The target was a bacterial protein containing a DUF3275 domain, and the sequence used may be only one domain of it. The binding site was a largely hydrophobic surface of strands and adjoining loops, addressed by a 63-residue helical minibinder.

Target: MSIRINGTLVIKEIKGANGKFCVGDLTTPIGEFKVKEPILDQFSEGRYEGEFLVENFYLSSYIWRGKSTTDIRAKVMEIFLDTVDEGKIEDVPTEPDPIATEPTAAANQAGQSDIPVPAALVQEHENQDPVFQELLELFGADLADLVWVSKDVKLDPTVDRAVFRSQRDRLKEMGYVFDAKSQGWSRKEE

Starting binder: SERELRRELRRFLREYLYEVAETRRSLVEYMRERGYSEEEIDYYQKIFREEMREIQEMIRALQ

This is the structural model for those sequences.
Amino acid sequence: MSIRINGTLVIKEIKGANGKFCVGDLTTPIGEFKVKEPILDQFSEGRYEGEFLVENFYLSSYIWRGKSTTDIRAKVMEIFLDTVDEGKIEDVPTEPDPIATEPTAAANQAGQSDIPVPAALVQEHENQDPVFQELLELFGADLADLVWVSKDVKLDPTVDRAVFRSQRDRLKEMGYVFDAKSQGWSRKEE
Amino acid sequence: SERELRRELRRFLREYLYEVAETRRSLVEYMRERGYSEEEIDYYQKIFREEMREIQEMIRALQ
């Protein structure tokens, strides 16, 4: 079950111990909600107006700098933007980096790196370039093919959040730019 | 003191309960204006009612 709600999402970039992550403040006619979904990690800091597909609402409590904090959170599944205003947002207290509290992601990546690529997956890709093999491991076959030839890509925000951040960072290294309205990545030709 | 801390936390939880209740009311109005069915509205109302019950139990535990 989901509801499509119009609102304004203010995305803030937070510098965590394991790299940058994003949190959002969603203001709607229904109320104000926190948004902490991985999909935000692709966005730049800024103000985004549009409609938001919300799956669920839940309470979240945590302790930060000695104070107990309780938020109403909205689980945002999709974002449909009308207006994008990227830029620095006024500083506010930050939250702990979710990766610092999620140990299972590191174990999964370590286990994956020790396992040889199955012959069936390798058979689809004759490119033995070390760079391509690195892309294949990080993005999977379909996305690695697109990235290799500099085509547009869209990341899957349902993957492990640490993997998602690594994919984002690798695309940035390769000169890709995220477009908030399409939510796709494209290589700048300048 | 312990009595002062319990009083402060109860006050915070009552303010929060009010906020959750107002959010639920606003949700119902929003969904009706947008043509959602009463079944769809009831789905979200149950979520908010459960959250409100949990807050009320915490307040009772602090008395």
């Amino acid at each position: 079950m989901s509801i499509r709600i119009n609102g304004t999402l203010v995305i803030k970039e937070i510098k965590g111990a394991n790299g940058k992550f994003c949190v959002g403040d969603l203001t709607t006619p229904i109320g104000e909600f926190k948004v902490k979904e991985p999909i935000l990690d692709q966005f730049s800091e800024g103000r985004y107006e549009g409609e938001f597909l919300v799956e669920n609402f839940y309470l979240s409590s945590y302790i930060w700098r000695g104070k107990s904090t309780t938020d109403i959170r909205a689980k945002v599944m999709e974002i449909f933007l009308d207006t994008v205003d990227e830029g620095k947002i006024e500083d506010v207290p930050t939250e702990p980096d979710p990766i610092a509290t999620e140990p299972t992601a590191a174990a999964n990546q370590a286990g994956q790196s020790d396992i040889p690529v199955p012959a069936a997956l390798v058979q689809e890709h004759e490119n033995q370039d070390p760079v391509f093999q690195e892309l294949l491991e990080l993005f999977g076959a379909d996305l690695a093919d697109l990235v290799w030839v500099s085509k547009d890509v869209k990341l899957d925000p349902t993957v492990d959040r640490a993997v998602f951040r690594s994919q984002r960072d690798r695309l940035k290294e390769m000169g890709y730019v995220f477009d908030a309205k399409s939510q796709g990545w494209s290589r700048k030709e300048e | 003191s312990e009595r002062e801390l319990r009083r402060e936390l109860r006050r915070f939880l009552r303010e929060y309960l009010y906020e959750v209740a107002e959010t639920r009311r606003s949700l119902v109005e929003y969904m009706r204006e947008r043509g959602y069915s009463e079944e769809e509205i009831d789905y979200y109302q149950k979520i908010f009612r459960e959250e409100m019950r949990e807050i009320q139990e915490m307040i009772r535990a602090l008395q």

The binder's first helix ran past target T70, I72, F33 and I30. Its connecting loop met target I3 and R4, and its second helix covered M1, F57 and L59. Each design added a mutation to the baseline, the best binder up to that point. All structures and binding changes came from a computer model's assessment of the interface, and none was measured.

## Design 1: E51N

Following E51N, the binder was predicted to hold the target more tightly. The original glutamate, in the second helix, only rested against target L59. Asparagine kept that contact and added a hydrogen bond to the backbone of target F57, suggesting that the shorter, neutral amide suited the exposed strand. E51N entered the baseline.

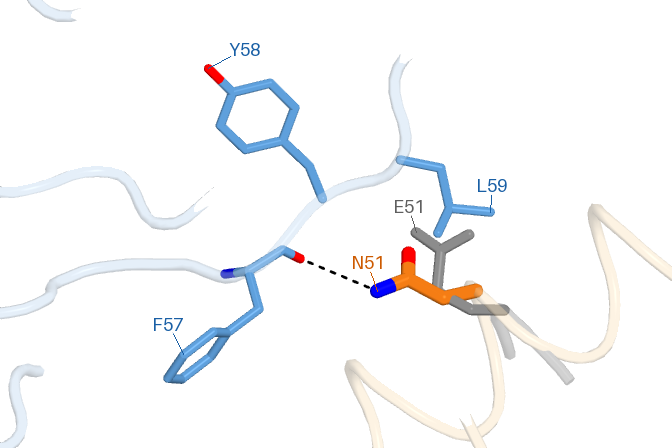
E51N beside target F57, Y58 and L59, with the old side chain gray, the new one orange and target residues blue. In every panel, a dashed line is a polar contact in that particular model; a bond that most other predictions lack is treated as absent in the text.

## Design 2: L27A

In a word, the prediction for L27A was worse, and by a wide margin. This first-helix leucine had bridged target I30 and F57, and with alanine the model found no convincing way to dock the binder. In this baseline, the interface probably depended on that hydrophobic bulk. Leucine stayed.

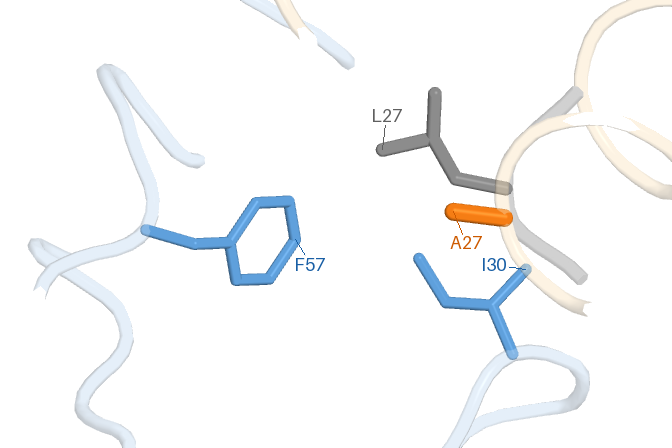
L27A with target I30 and F57.

## Design 3: Y44E

Y44E was expected to lower affinity sharply. From the second helix, tyrosine had nestled against target M1, S2, I3 and F57 while hydrogen bonding to the backbone of M1, S2, I3, V54 and E55. Glutamate gave no reliable complex, plausibly because it replaced the ring with a charge in greasy surroundings. It was dropped.

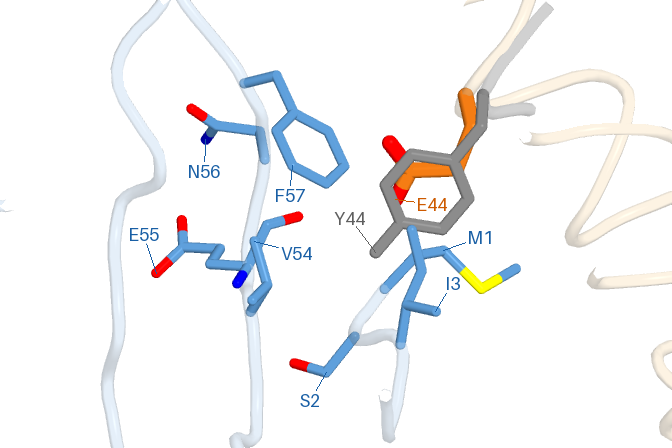
Y44E among target M1 to I3 and V54 to F57.

## Design 4: T23I

Carrying T23I, the modelled complex appeared more stable than the baseline. Both side chains reached from the first helix to target F33, but isoleucine kept threonine's beta-branched shape while trading its hydroxyl for hydrocarbon. That likely made a better partner for the aromatic ring, even though binder Y30 lost a contact with target I3. T23I joined E51N in the baseline.

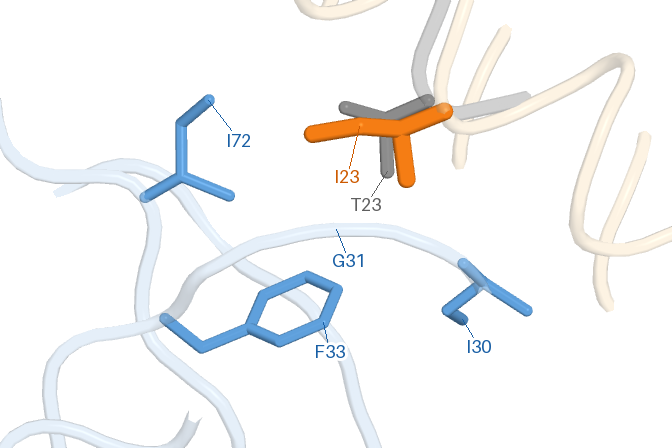
T23I near target I30, G31, F33 and I72.

## Design 5: Y36L

After Y36L, predicted binding was much weaker. This loop tyrosine had lain against target I3 and hydrogen bonded to the backbone of R4. Leucine could supply hydrophobic surface but no side-chain hydrogen bond, which may explain why the model could not place the variant with confidence. Tyrosine was retained.

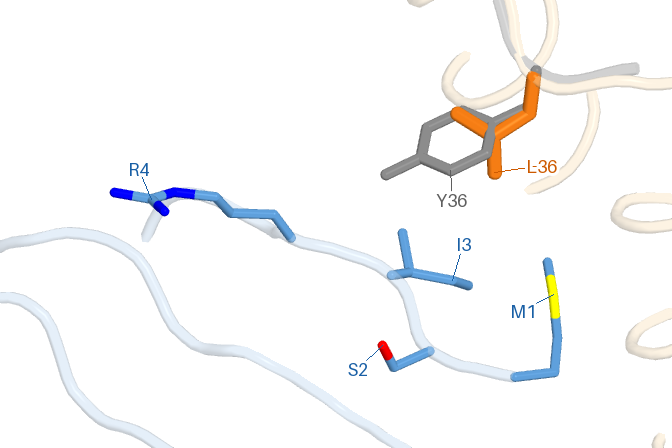
Y36L laid onto the baseline pose, with target M1, S2, I3 and R4.

## Design 6: R34W

The computed verdict on R34W was much worse. Arginine, late in the first helix, had only grazed target N6, and tryptophan made no lasting contact with the target. Binder Y30 actually gained a contact with target I3 and a hydrogen bond to the R4 backbone. The contacts did not explain the decline, and arginine stayed.

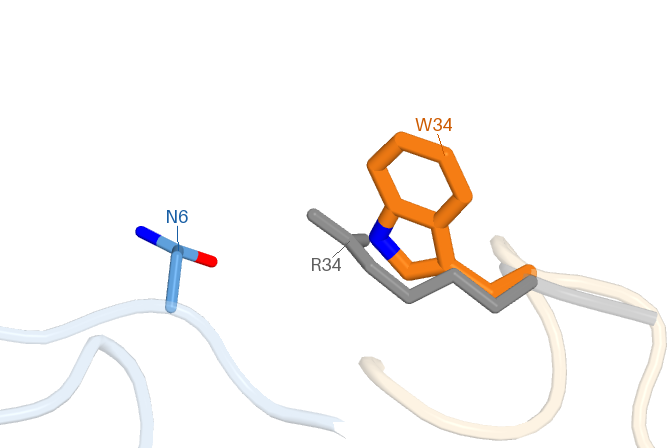
R34W beside target N6.

## Design 7: Y44L

Y44L was expected to cost a great deal of affinity. It removed the tyrosine that contacted target M1, S2, I3 and F57 and bonded to the nearby backbone, and no trustworthy binding mode remained. Since leucine fared poorly as glutamate had, hydrophobicity alone seemed insufficient, and the site probably needed the ring, its hydroxyl or both. Y44 was kept.

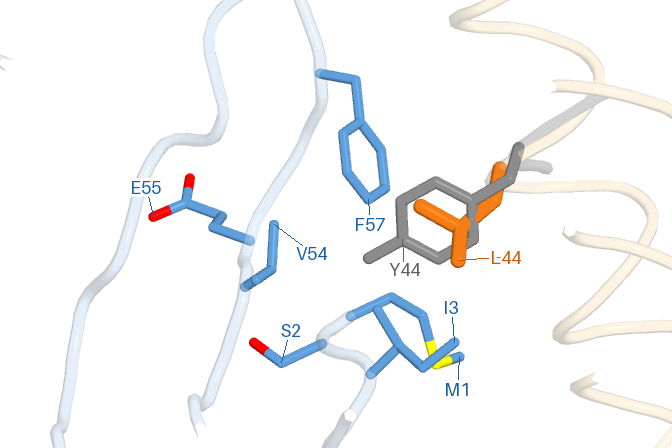
Y44L among target M1, S2, I3, V54, E55 and F57.

## Design 8: I23L

With I23L, the predicted complex looked far less stable. Isoleucine had contacted target F33, whereas leucine also reached I30 and I72. Elsewhere, however, binder Y44 lost its packing against target F57, as did binder N51 against L59. The different branching may have shifted the binder, so that broader local contact came at the second helix's expense. Isoleucine remained.

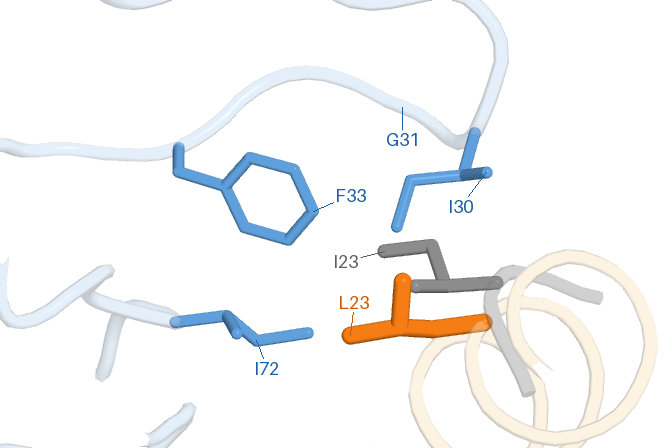
I23L near target I30, G31, F33 and I72.

## Design 9: L27S

Following L27S, the binder was predicted to bind far less tightly. Leucine in this baseline leaned on target I30, while the serine variant had no dependable docked position. A small polar side chain was presumably a poor neighbor for that hydrocarbon surface, and the mutation was discarded.

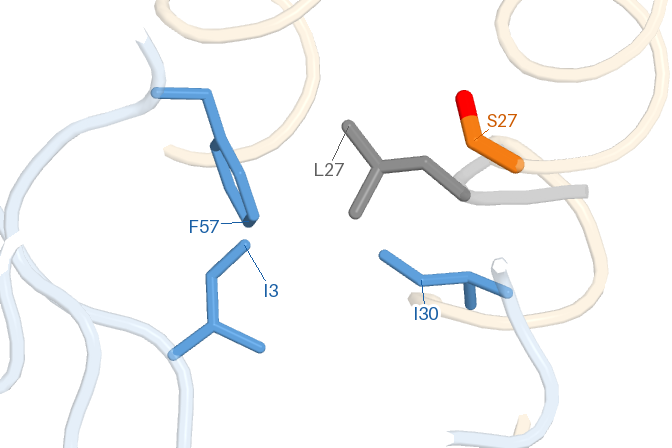
L27S laid onto the baseline pose, with target I3, I30 and F57.

## Design 10: I23Y

Put briefly, I23Y was predicted to be much worse. Isoleucine's contact with target F33 gave way to a complex the model could not resolve convincingly. Tyrosine may simply have been too large, and together with the leucine result this suggested a space that was selective about shape. The baseline was unchanged.

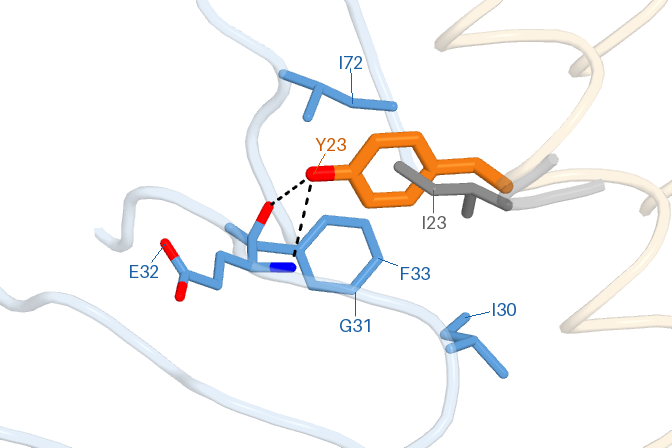
I23Y near target I30, G31, E32, F33 and I72.

## Design 11: Y16L

Y16L was expected to raise affinity. By this stage, the first-helix tyrosine only brushed target T70 and I72. Leucine settled against T70, and on the other helix binder E54 gained contact with target L59. The smaller side chain may have let both helices seat more closely. Y16L was carried forward with E51N and T23I.

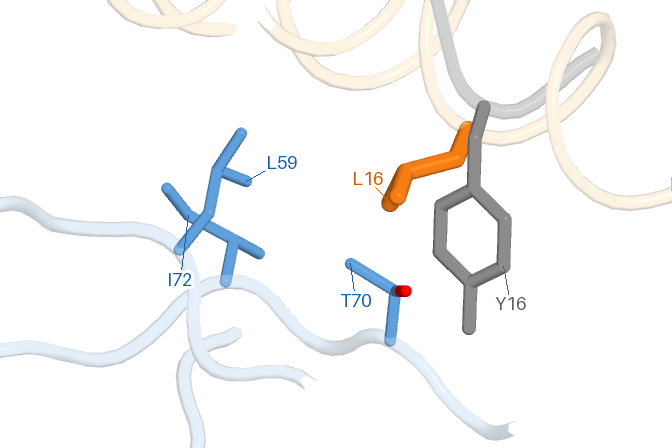
Y16L with target L59, T70 and I72.

## Design 12: L27A

Carrying L27A on the updated baseline, the modelled complex appeared about as stable as before. Alanine preserved leucine's contact with target I30, and binder Y30 gained a hydrogen bond to the backbone of target R4. The same mutation had been very damaging in design 2, so T23I and Y16L, acquired since, apparently made the bulk dispensable. With no clear gain, leucine stayed.

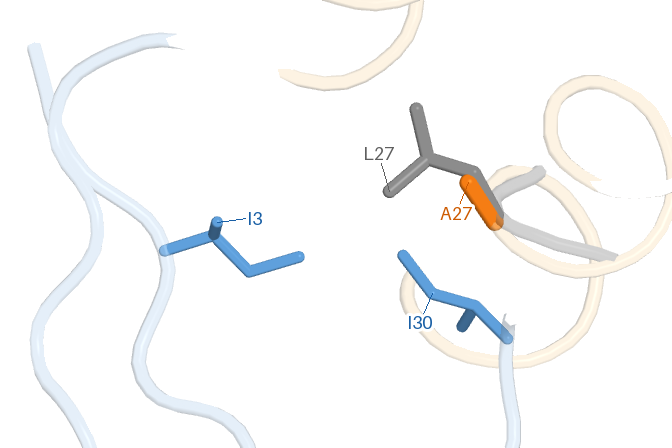
L27A with target I3 and I30.

## Design 13: F12Y

After F12Y, predicted binding was about as tight as the baseline's. Both rings, early in the first helix, lay against target T70, and tyrosine added a hydrogen bond to its backbone. That bond may only have repaid the cost of taking the hydroxyl out of water. Phenylalanine was kept.

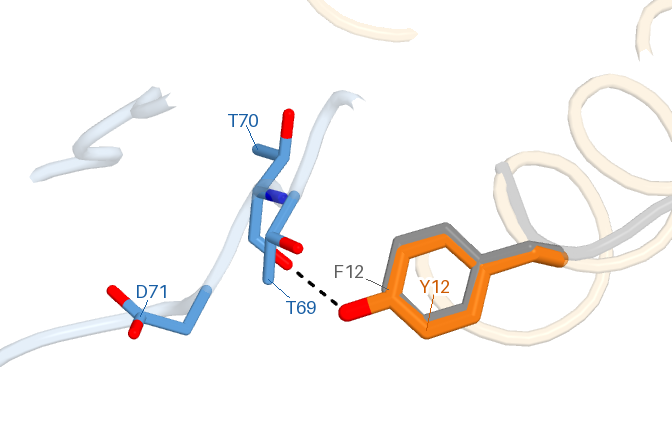
F12Y beside target T69, T70 and D71.

## Design 14: L27R

The prediction for L27R came down to much worse. Where leucine had met target I30, arginine left the binder without a credible placement. This baseline had tolerated alanine, so the likely problem was forcing a long, charged side chain against a hydrophobic patch. The mutation was dropped.

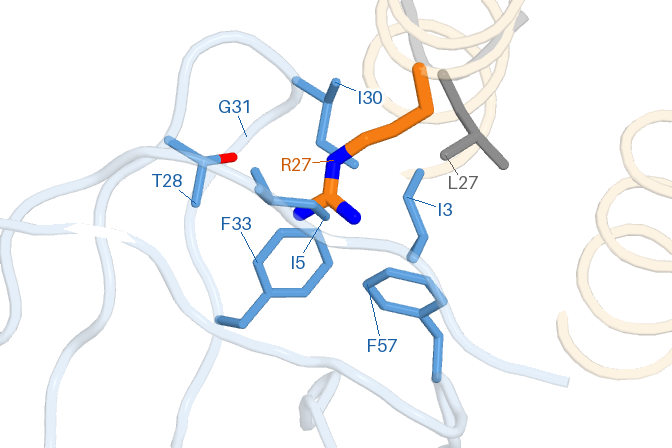
L27R laid onto the baseline pose, with nearby target residues including I3, I30, F33 and F57.

## Design 15: Y30G

Y30G was expected to reduce affinity severely. This first-helix tyrosine had fitted against target I5, P29 and I30 and hydrogen bonded to both the side chain and backbone of N6. With glycine, no convincing complex formed in the model. Losing those interactions was the likely cause, although glycine also tends to destabilize helices. Y30 stayed.

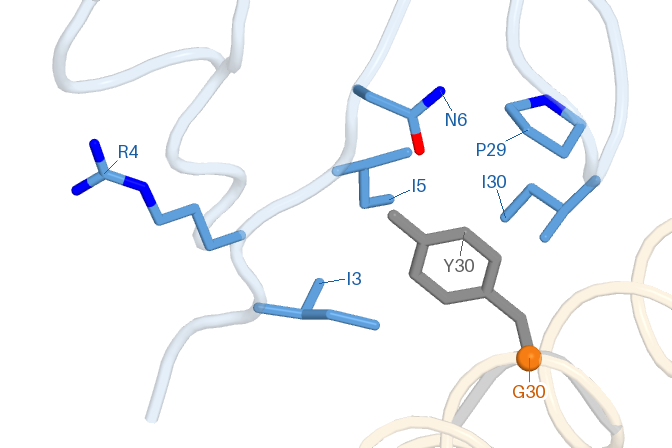
Y30G laid onto the baseline pose, with target I3 to N6, P29 and I30.

## Design 16: L9R

With L9R, the computed complex seemed about as stable as the baseline. Leucine, near the start of the first helix, had scarcely reached target S68. Arginine lay against S68 and hydrogen bonded to its backbone and to target T70. Such peripheral bonds compete with water, perhaps explaining the lack of benefit. It was not adopted.

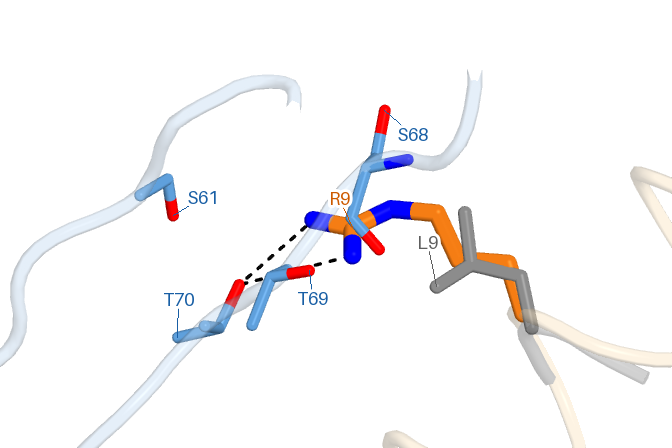
L9R near target S61, S68, T69 and T70.

## Design 17: S26A

Following S26A, the binder was predicted to bind about as tightly as the baseline. Serine and alanine both touched target I30 from the first helix, suggesting that the hydroxyl contributed little. Serine was retained.

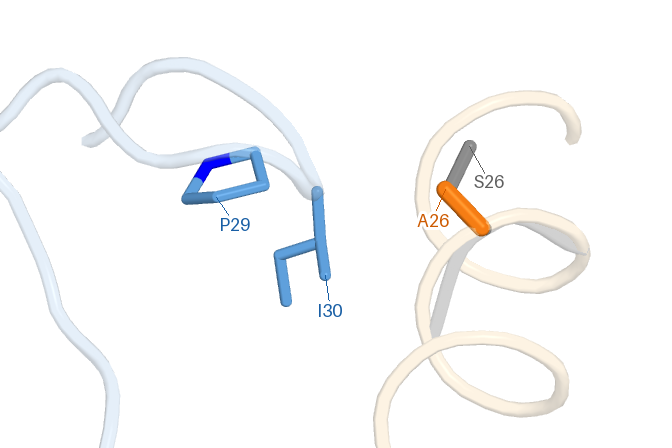
S26A beside target P29 and I30.

## The resulting binder

The best binder was design 11, carrying Y16L/T23I/E51N. Its predicted binding was far better than that of the starting binder, and its interface was modelled with confidence.

Final binder: SERELRRELRRFLRELLYEVAEIRRSLVEYMRERGYSEEEIDYYQKIFRENMREIQEMIRALQ

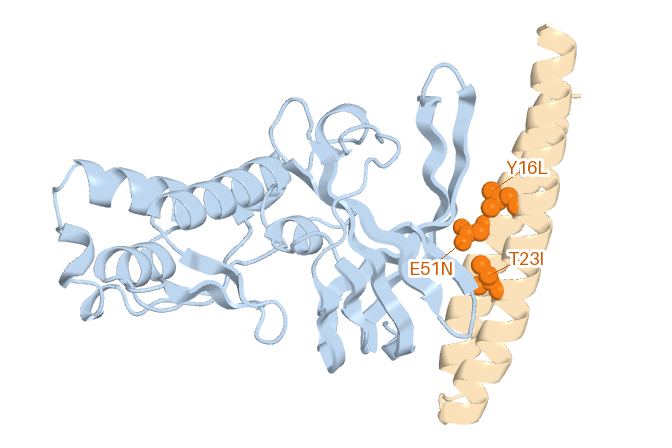
The final complex, with the target pale blue, the binder pale orange and the mutated side chains as orange spheres.

The predictions favored tyrosine at binder positions 30, 36 and 44, where it combined hydrophobic packing with hydrogen bonds to the backbone in and around the target's first strand. Every replacement tried there was very costly. They also favored isoleucine at 23 against target I30 and F33, leucine at 16 against T70, and asparagine at 51 to bond with the F57 backbone. Binder M31, E40, Y43, I47, F48, E54 and I55 completed the cover over target M1, I3, F57 and L59, but were not varied.

Binder position 27 did best with a nonpolar side chain, with leucine the safer choice because alanine was tolerated only in the later baseline. Positions 9, 12 and 26 accepted the substitutions tried, and extra hydrogen bonds at 9 and 12 brought no predicted gain. The predictions argued against serine or arginine at 27, leucine or tyrosine at 23, and tryptophan at 34. Overall, they favored keeping the anchoring tyrosines and fitting the hydrophobic surface between the target's strands with side chains of the appropriate shape.